Designing a small helical binder for a Streptomyces SH3 domain-containing protein

A tryptophan sits in a loop near the end of the target chain, with a tyrosine two places along. The target is an SH3 domain-containing protein from Streptomyces, and the sequence used here may be just one domain of it.

The target sequence is: MGMRQMKRKAGAVLVATALLTGVSGFAAASSAQAAEAATCWGTNVTNNSSLETTMKGTYNLKVGVGTVCGNVRSVSTGSTFYVWCGAINPDSGVLWFLGRVKGDPTSKIGYMSSDNLNYVSGTWSYC

The starting binder, 94 residues with three helices, is: SEQEINRFLWELQGEMREQFRRAFRRLKRRLANPEAKQRAVAEFNRLAQRFRKSAEARLEPFEGEEDYEQRFQQQFQQHFRAFQRRFEAYLRRQ

Predicted complex (target, then binder):
């Protein structure tokens, strides 16, 4: 593993404190409402990434962030998916990407779960 | 190289999600009473912190690359918040 050159940085000023204080978030969300209903999440549309991926299998491109969202189209195994930006579904914790399929004549954009993708190259940023 | 680091961060994101998911399932199976909520939250926080420390140690080969550490911490925080929300929703149903 060629990753031994990184110095442990205490420069992550908020990391330990902010993450460990997440307990207060639990108290604030103690609503009696049945909030477990699946929600189709959205994002702003932006292209701030250079990430290239390929499909692990055949899955649907979605209109939003989550499996509950409607379908744009089916995308076949091995297809290249160009990522524009990423978002984490706040209900499932799954990272999803907004992007487009290489060679799609409709040029439609949509969301794809990162679980469905093989890494090829580049980086991604949040939407 | 930058490509090597980017691939490592991609793999780390996948590991983090899978470990949080496994921890969540384990904690769900162990909850048996109404007093378990605070203990379960504390245990999840401890598991998440152990993953963070382990991941930070694996980032050491990239020292001096401040953008990569910041990218990891942002991803960790977002995944952690998402799993806290799921766990809280589950506890409300109990």
């Amino acid at each position: 593993m060629g990753m031994r050159q990184m110095k442990r940085k205490a420069g992550a000023v908020l990391v330990a404190t902010a993450l460990l204080t997440g307990v207060s978030g639990f108290a604030a969300a103690s609503s009696a409402q049945a909030a477990e209903a699946a929600t189709c999440w959205g994002t702003n549309v932006t292209n701030n990434s250079s990430l290239e991926t390929t499909m692990k299998g055949t899955y649907n491109l979605k209109v939003g962030v989550g499996t509950v969202c409607g379908n744009v189209r089916s995308v076949s195994t091995g297809s290249t998916f160009y990522v524009w930006c990423g978002a984490i579904n706040p209900d499932s914790g799954v990272l999803w990407f907004l992007g487009r399929v290489k060679g799609d004549p409709t040029s439609k954009i949509g969301y794809m779960s990162s679980d469905n993708l093989n890494y090829v190259s580049g980086t991604w940023s949040y939407c | 190289s930058e490509q090597e680091i980017n691939r490592f961060l991609w793999e780390l994101q996948g590991e983090m999600r899978e470990q949080f998911r496994r921890a969540f399932r384990r904690l769900k199976r162990r909850l048996a009473n109404p007093e378990a909520k605070q203990r379960a939250v504390a245990e999840f926080n401890r598991l998440a912190q152990r993953f963070r420390k382990s991941a930070e140690a694996r980032l050491e080969p990239f020292e001096g690359e401040e953008d990569y550490e910041q990218r990891f911490q942002q991803q960790f925080q977002q995944h952690f918040r998402a799993f806290q929300r799921r766990f809280e929703a589950y506890l409300r149903r109990q």

That tryptophan is W124, and the binder approaches it with its first and third helices. Each step makes one or more mutations in the template, meaning the best design so far. All structures and binding outcomes here are computational predictions, and none has been measured.

What happens with N to S at position 6? Binder N6, in the first helix, rests against target G122 and T123. The mutation is expected to reduce affinity, so it is dropped. The binder moves, and S6 meets target Y119 instead. Serine may be too short to keep hold of the loop.

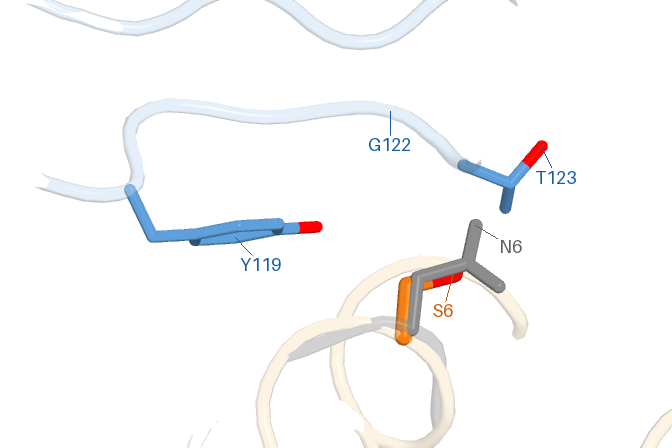
N to S at position 6 near target Y119, G122 and T123, with the old binder laid onto the new pose, the old side chain gray, the new one orange and the target blue. Here and below, any dashes link polar atoms that lie close in one sampled model; the discussion ignores those that don't recur across predictions.

How about P to K at position 61 with R to E at position 92? These binder residues, in a loop and the third helix, have no lasting contact with the target. Predicted affinity hardly changes, and the template stays. Neither replacement reaches the target, though binder R86 picks up target P90 as the pose adjusts.

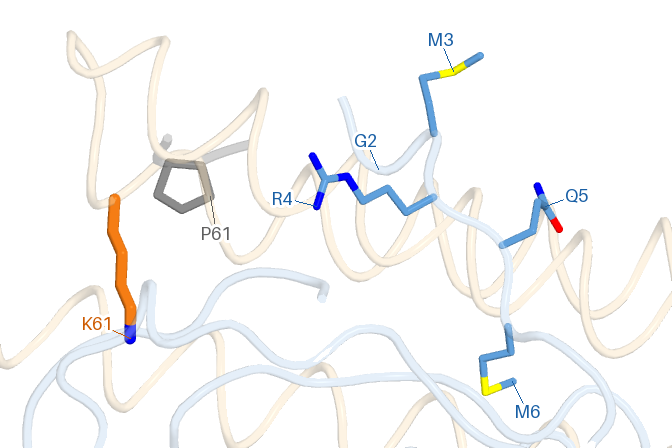
P to K at position 61, with target residues G2 through M6.

What comes of R to Q at position 17 and F to L at position 83? Binder R17 forms a salt bridge with target D115, while F83 lies against target G93. The pair is expected to leave affinity about the same and is not kept. In a different pose, Q17 touches target V94 and L95 and hydrogen bonds to S114 and the L95 backbone, while L83 meets target I88. The new contacts may simply offset the lost ones.

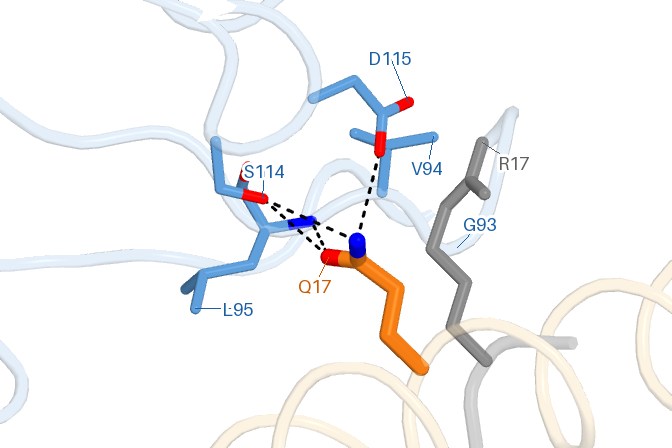
R to Q at position 17, with target G93, V94, L95, S114 and D115.

Does R to W at position 58 matter? Binder R58 sits in the second helix, off the interface. No real change in affinity is predicted, so arginine stays. Binder F83 slips off target G93, and the tryptophan finds no partner, which probably leaves its large ring with nothing to contribute.

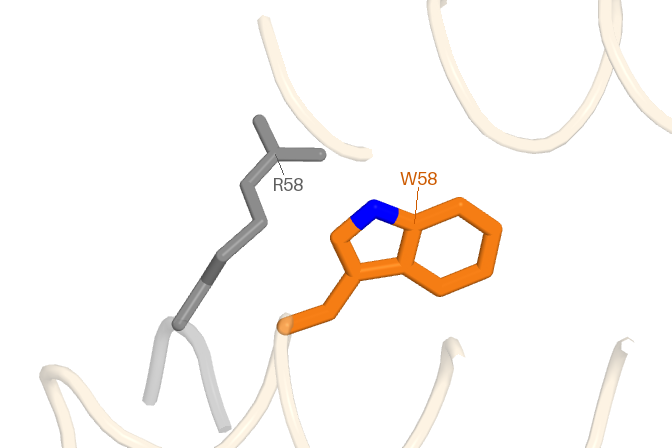
R to W at position 58, with the old binder laid onto the new pose and no target residue close enough to draw.

What about Q to M at position 13 together with R to P at position 58? Binder Q13 only grazes target L95, and R58 makes no steady contact. This combination is expected to reduce affinity sharply and is discarded. The model cannot place the binder reliably, so there are no contacts to read. Proline lacks the backbone hydrogen a helix needs and may disrupt the second helix, but the methionine cannot be cleared of blame.

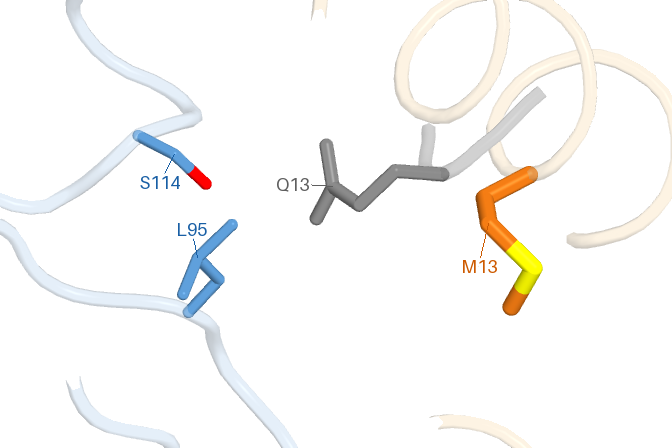
Q to M at position 13 near target L95 and S114, with the variant laid onto the earlier design's pose.

What does A to V at position 82 do? Binder A82, in the third helix, just brushes target I88, P90 and G93. Valine is expected to enhance affinity, and this design becomes the template. V82 settles against target I88, and its two extra methyl groups likely fill a hydrophobic gap. As the binder resettles, its Q13 gains a hydrogen bond to target W124 and its R86 reaches target P90.

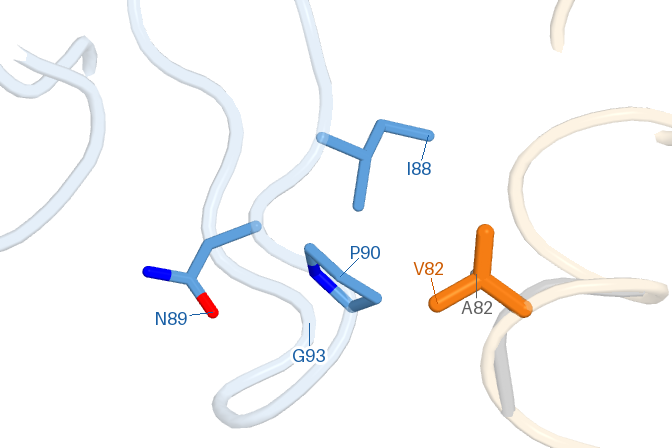
A to V at position 82, with target I88, N89, P90 and G93.

Does Q to E at position 74 make a difference? In the current template, this third-helix residue has no consistent target partner. Predicted affinity holds level, and the mutation is set aside. E74 also stays clear of the target, so its charge seems to have little to act on.

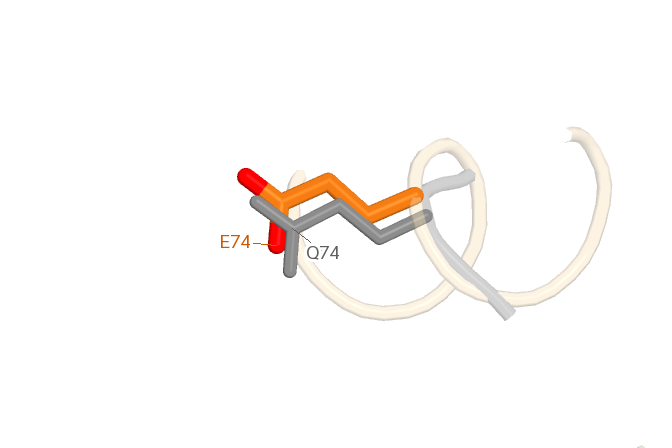
Q to E at position 74, with no target residue close enough to draw.

What follows from G to R at position 14 and R to H at position 17? Binder G14 has no steady contact, while R17 now touches target L95 and hydrogen bonds to S114. Together they are expected to enhance affinity, and both enter the template. R14 takes over the bond to target S114 and forms a salt bridge with D115. H17 lies against target V94 and L95 and hydrogen bonds to the backbone of G93 and L95. The binder shifts, bringing its R21 onto target G93 and V94 while giving up a few contacts, including the bond to W124. The two side chains plausibly divide the work, one pairing with the acid and one with exposed backbone, but neither can be credited alone.

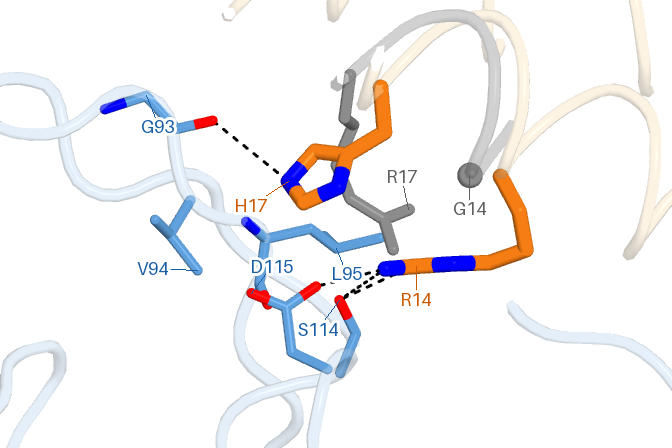
G to R at position 14 and R to H at position 17, with target G93, V94, L95, S114 and D115.

How does V to W at position 82 fare? Binder V82 currently leans on target I88. A large drop in affinity is predicted, so valine stays. W82 touches both I88 and P90 on the target, but the binder is displaced: its Q75 leaves target W124, and its R86 loses target S92. A gap that suits valine is probably too small for a double ring.

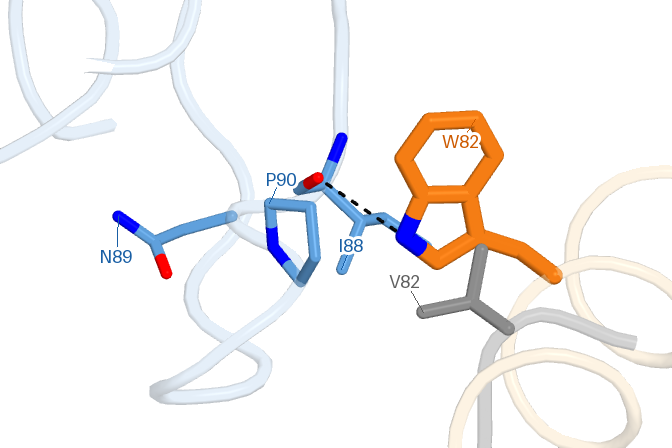
V to W at position 82, with target I88, N89 and P90.

What if a step combines Q to F at position 3, R to W at position 7 and Q to M at position 75? Binder Q3 skims target V120 and S121, and R7 rests on target Y119. Q75 contacts target W124 and Y126, with a backbone hydrogen bond to the latter. The trio is expected to reduce affinity and is dropped. Both new rings meet target Y119, but M75 hardly reaches Y126. Binder R14 loses target S114 and D115 and ends up near the target's K56, another positive charge. Those losses may outweigh the aromatic contacts, though no single mutation can be blamed.

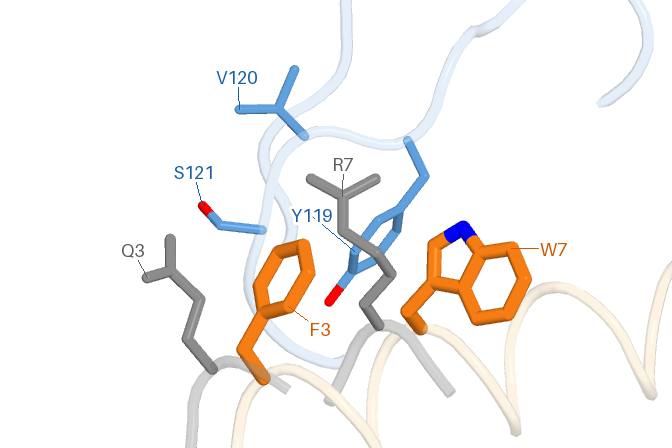
Q to F at position 3 and R to W at position 7, with target Y119, V120 and S121.

And H to Y at position 17, R to W at position 21 and R to Y at position 71? Binder H17 holds the target's G93 to L95 stretch, R21 touches target G93 and V94 and pairs with D115, and R71 lies on target T123. Affinity is predicted to fall steeply, and the template is unchanged. Y17 and Y71 make only glancing contacts. W21 covers target D91 to G93 and bonds to the S92 backbone, while binder R86 loses its backbone bonds to target D91 and S92. Binder R14 again nears target K56. The rings seem, as a group, to dismantle a polar network.

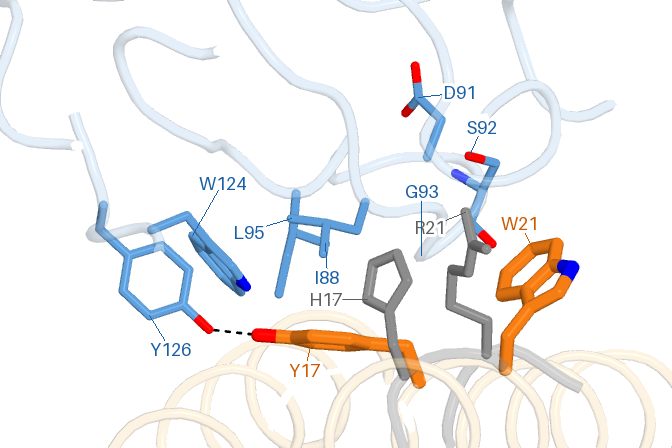
H to Y at position 17 and R to W at position 21, with the old binder laid onto the new pose and target I88, D91 to G93, L95, W124 and Y126 drawn.

Where do Q to E at position 13, Q to E at position 74 and R to Q at position 81 lead? Binder Q13 touches target W124, Q74 grazes target Y126, and R81 has no regular partner. This set is expected to enhance affinity, and all three join the template. E13 stays on target W124, E74 sits more firmly on Y126, and Q81 brushes target M1 and M3. These modest changes do not clearly explain the gain. Each mutation makes the binder more negative, which might help, but E74 alone made little difference in an earlier template.

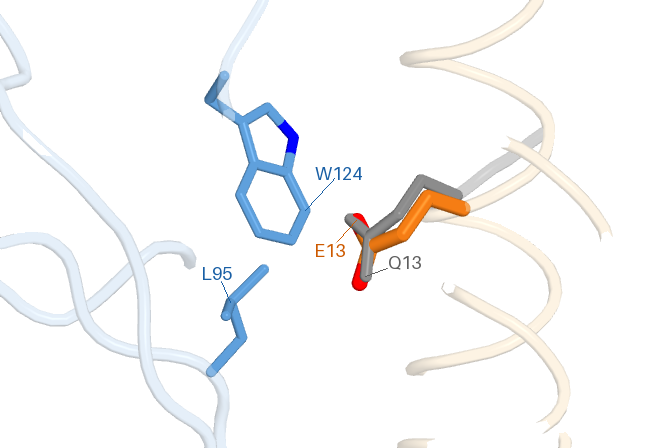
Q to E at position 13, with target L95 and W124.

What is the effect of Q to E at position 73? Binder Q73 is in the third helix, without a lasting target contact. Expected affinity is essentially unchanged, and glutamine is retained. E73 finds no partner either, suggesting that extra negative charge is not useful everywhere.

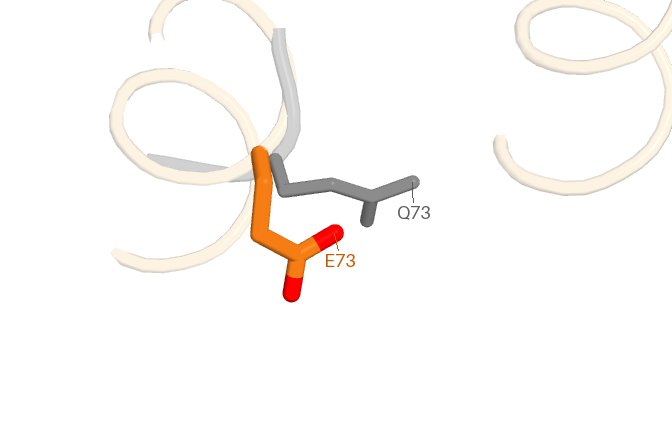
Q to E at position 73, with no target residue close enough to draw.

What does Q to M at position 75 do on its own? Binder Q75 lies against target W124 and Y126. The mutation is expected to reduce affinity and is not kept. M75 only skims the two rings. The binder's first helix also slides: W10 and E13 leave target W124 for L117 and L95, and N6 trades target T123 for G122. Glutamine may help seat the binder here in a way that the greasier methionine does not.

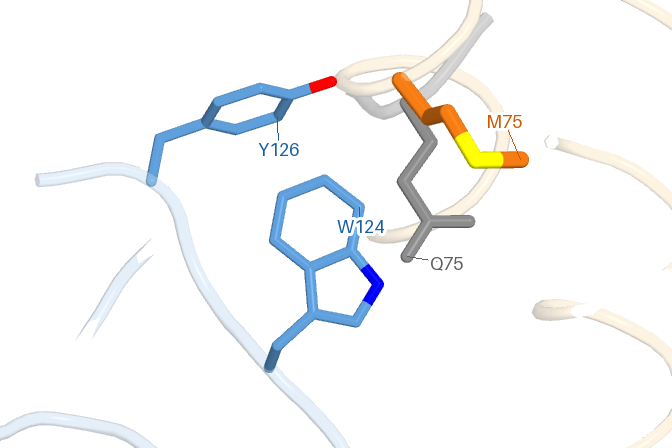
Q to M at position 75, with target W124 and Y126.

How does N to S at position 6 behave in this newer template? Binder N6 now rests on target T123. Once more, the prediction is for reduced affinity, and asparagine stays. S6 makes only faint contact with target Y119, G122 and T123. New hydrogen bonds from binder R7 and R71, to target Y119 and T123 respectively, apparently cannot make up for the shorter side chain.

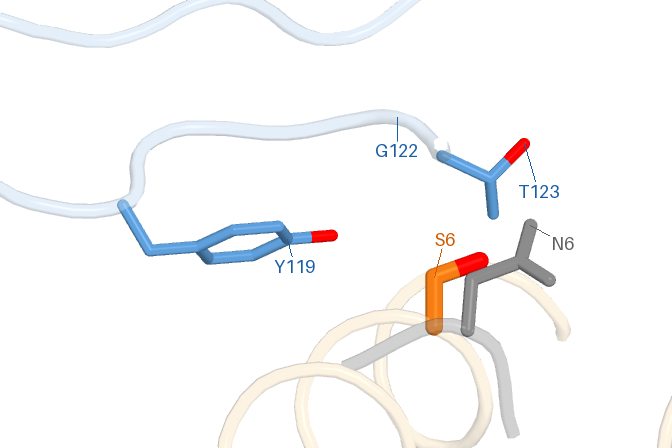
N to S at position 6, with target Y119, G122 and T123.

What about W to F at position 10? Binder W10, in the first helix, nestles among target L51, F97, Y119 and W124. Phenylalanine is expected to reduce affinity, so it is passed over. F10 keeps the first three partners but misses W124. Binder E13 loses that ring too, and R14 parts from target S114 and D115 and approaches K56. The larger ring probably spans the whole patch and holds the helix in place.

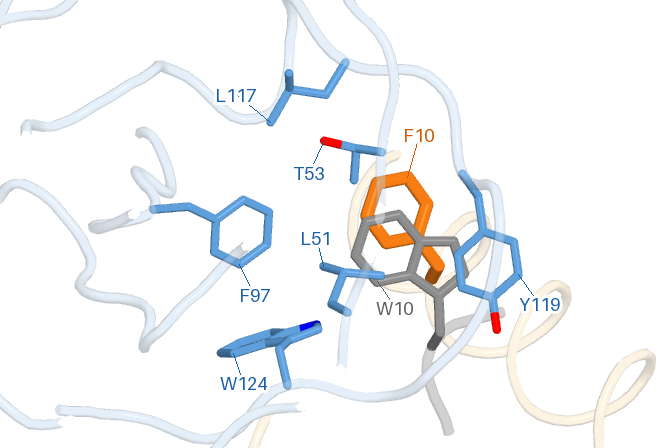
W to F at position 10, with target L51, T53, F97, L117, Y119 and W124.

What happens when Q to E at position 3 accompanies Q to M at position 75? Binder Q3 lightly touches target Y119, and Q75 contacts target W124 and Y126. Predicted affinity is about level with the template's, and neither mutation is adopted. E3 and M75 make only light contacts, and binder W10 and E13 again leave target W124. Binder R7 gains a hydrogen bond to the target's V120 backbone. E3 may offset the cost of methionine, though its own contacts do not show how.

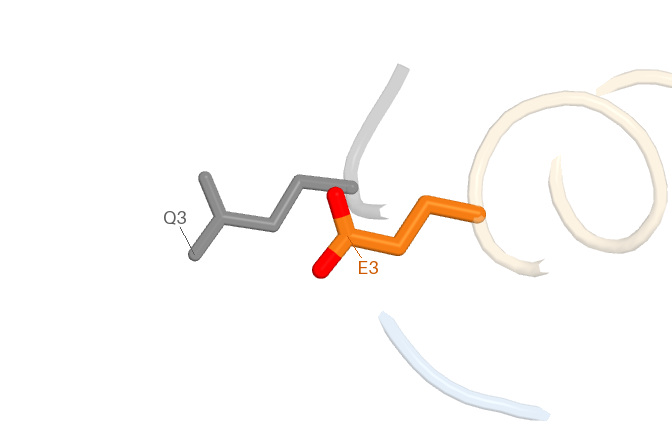
Q to E at position 3, with no target residue close enough to draw.

The best design overall carries six mutations, giving binder E13, R14, H17, E74, Q81 and V82. It is expected to bind far more strongly than the starting design, and its interface is modelled with confidence.

Its sequence is: SEQEINRFLWELEREMHEQFRRAFRRLKRRLANPEAKQRAVAEFNRLAQRFRKSAEARLEPFEGEEDYEQRFQEQFQQHFQVFQRRFEAYLRRQ

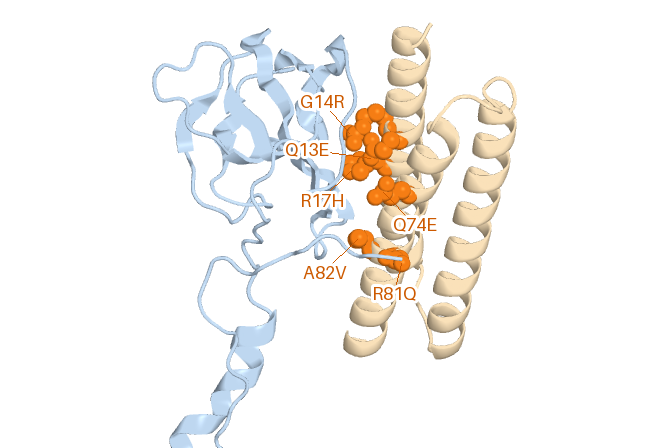
The final complex, with the target pale blue, the binder pale orange and side chains that differ from the start as orange spheres.

For this target, the predictions favor a first helix with tryptophan at position 10, spanning target L51, F97, Y119 and W124, and asparagine rather than serine at position 6, beside target T123. They favor arginine at 14 together with histidine at 17, serving target S114, D115 and the L95 backbone, with binder R21 also pairing with D115.

On the third helix, they favor a medium-sized hydrophobic side chain, valine, at 82 against target I88, and glutamine at 75 against target W124 and Y126. Binder R86 bonds to the backbone of target D91 and S92, although it was never mutated. Binder E13, E74 and Q81 are favored as a set.

The predictions argue against excess bulk at 82, aromatic rings replacing 17, 21 and 71 together, and changes that push binder R14 toward target K56. Proline in the second helix is also suspect. Most mutations away from the interface change little, and a new contact appears worthwhile only when it does not cost more elsewhere.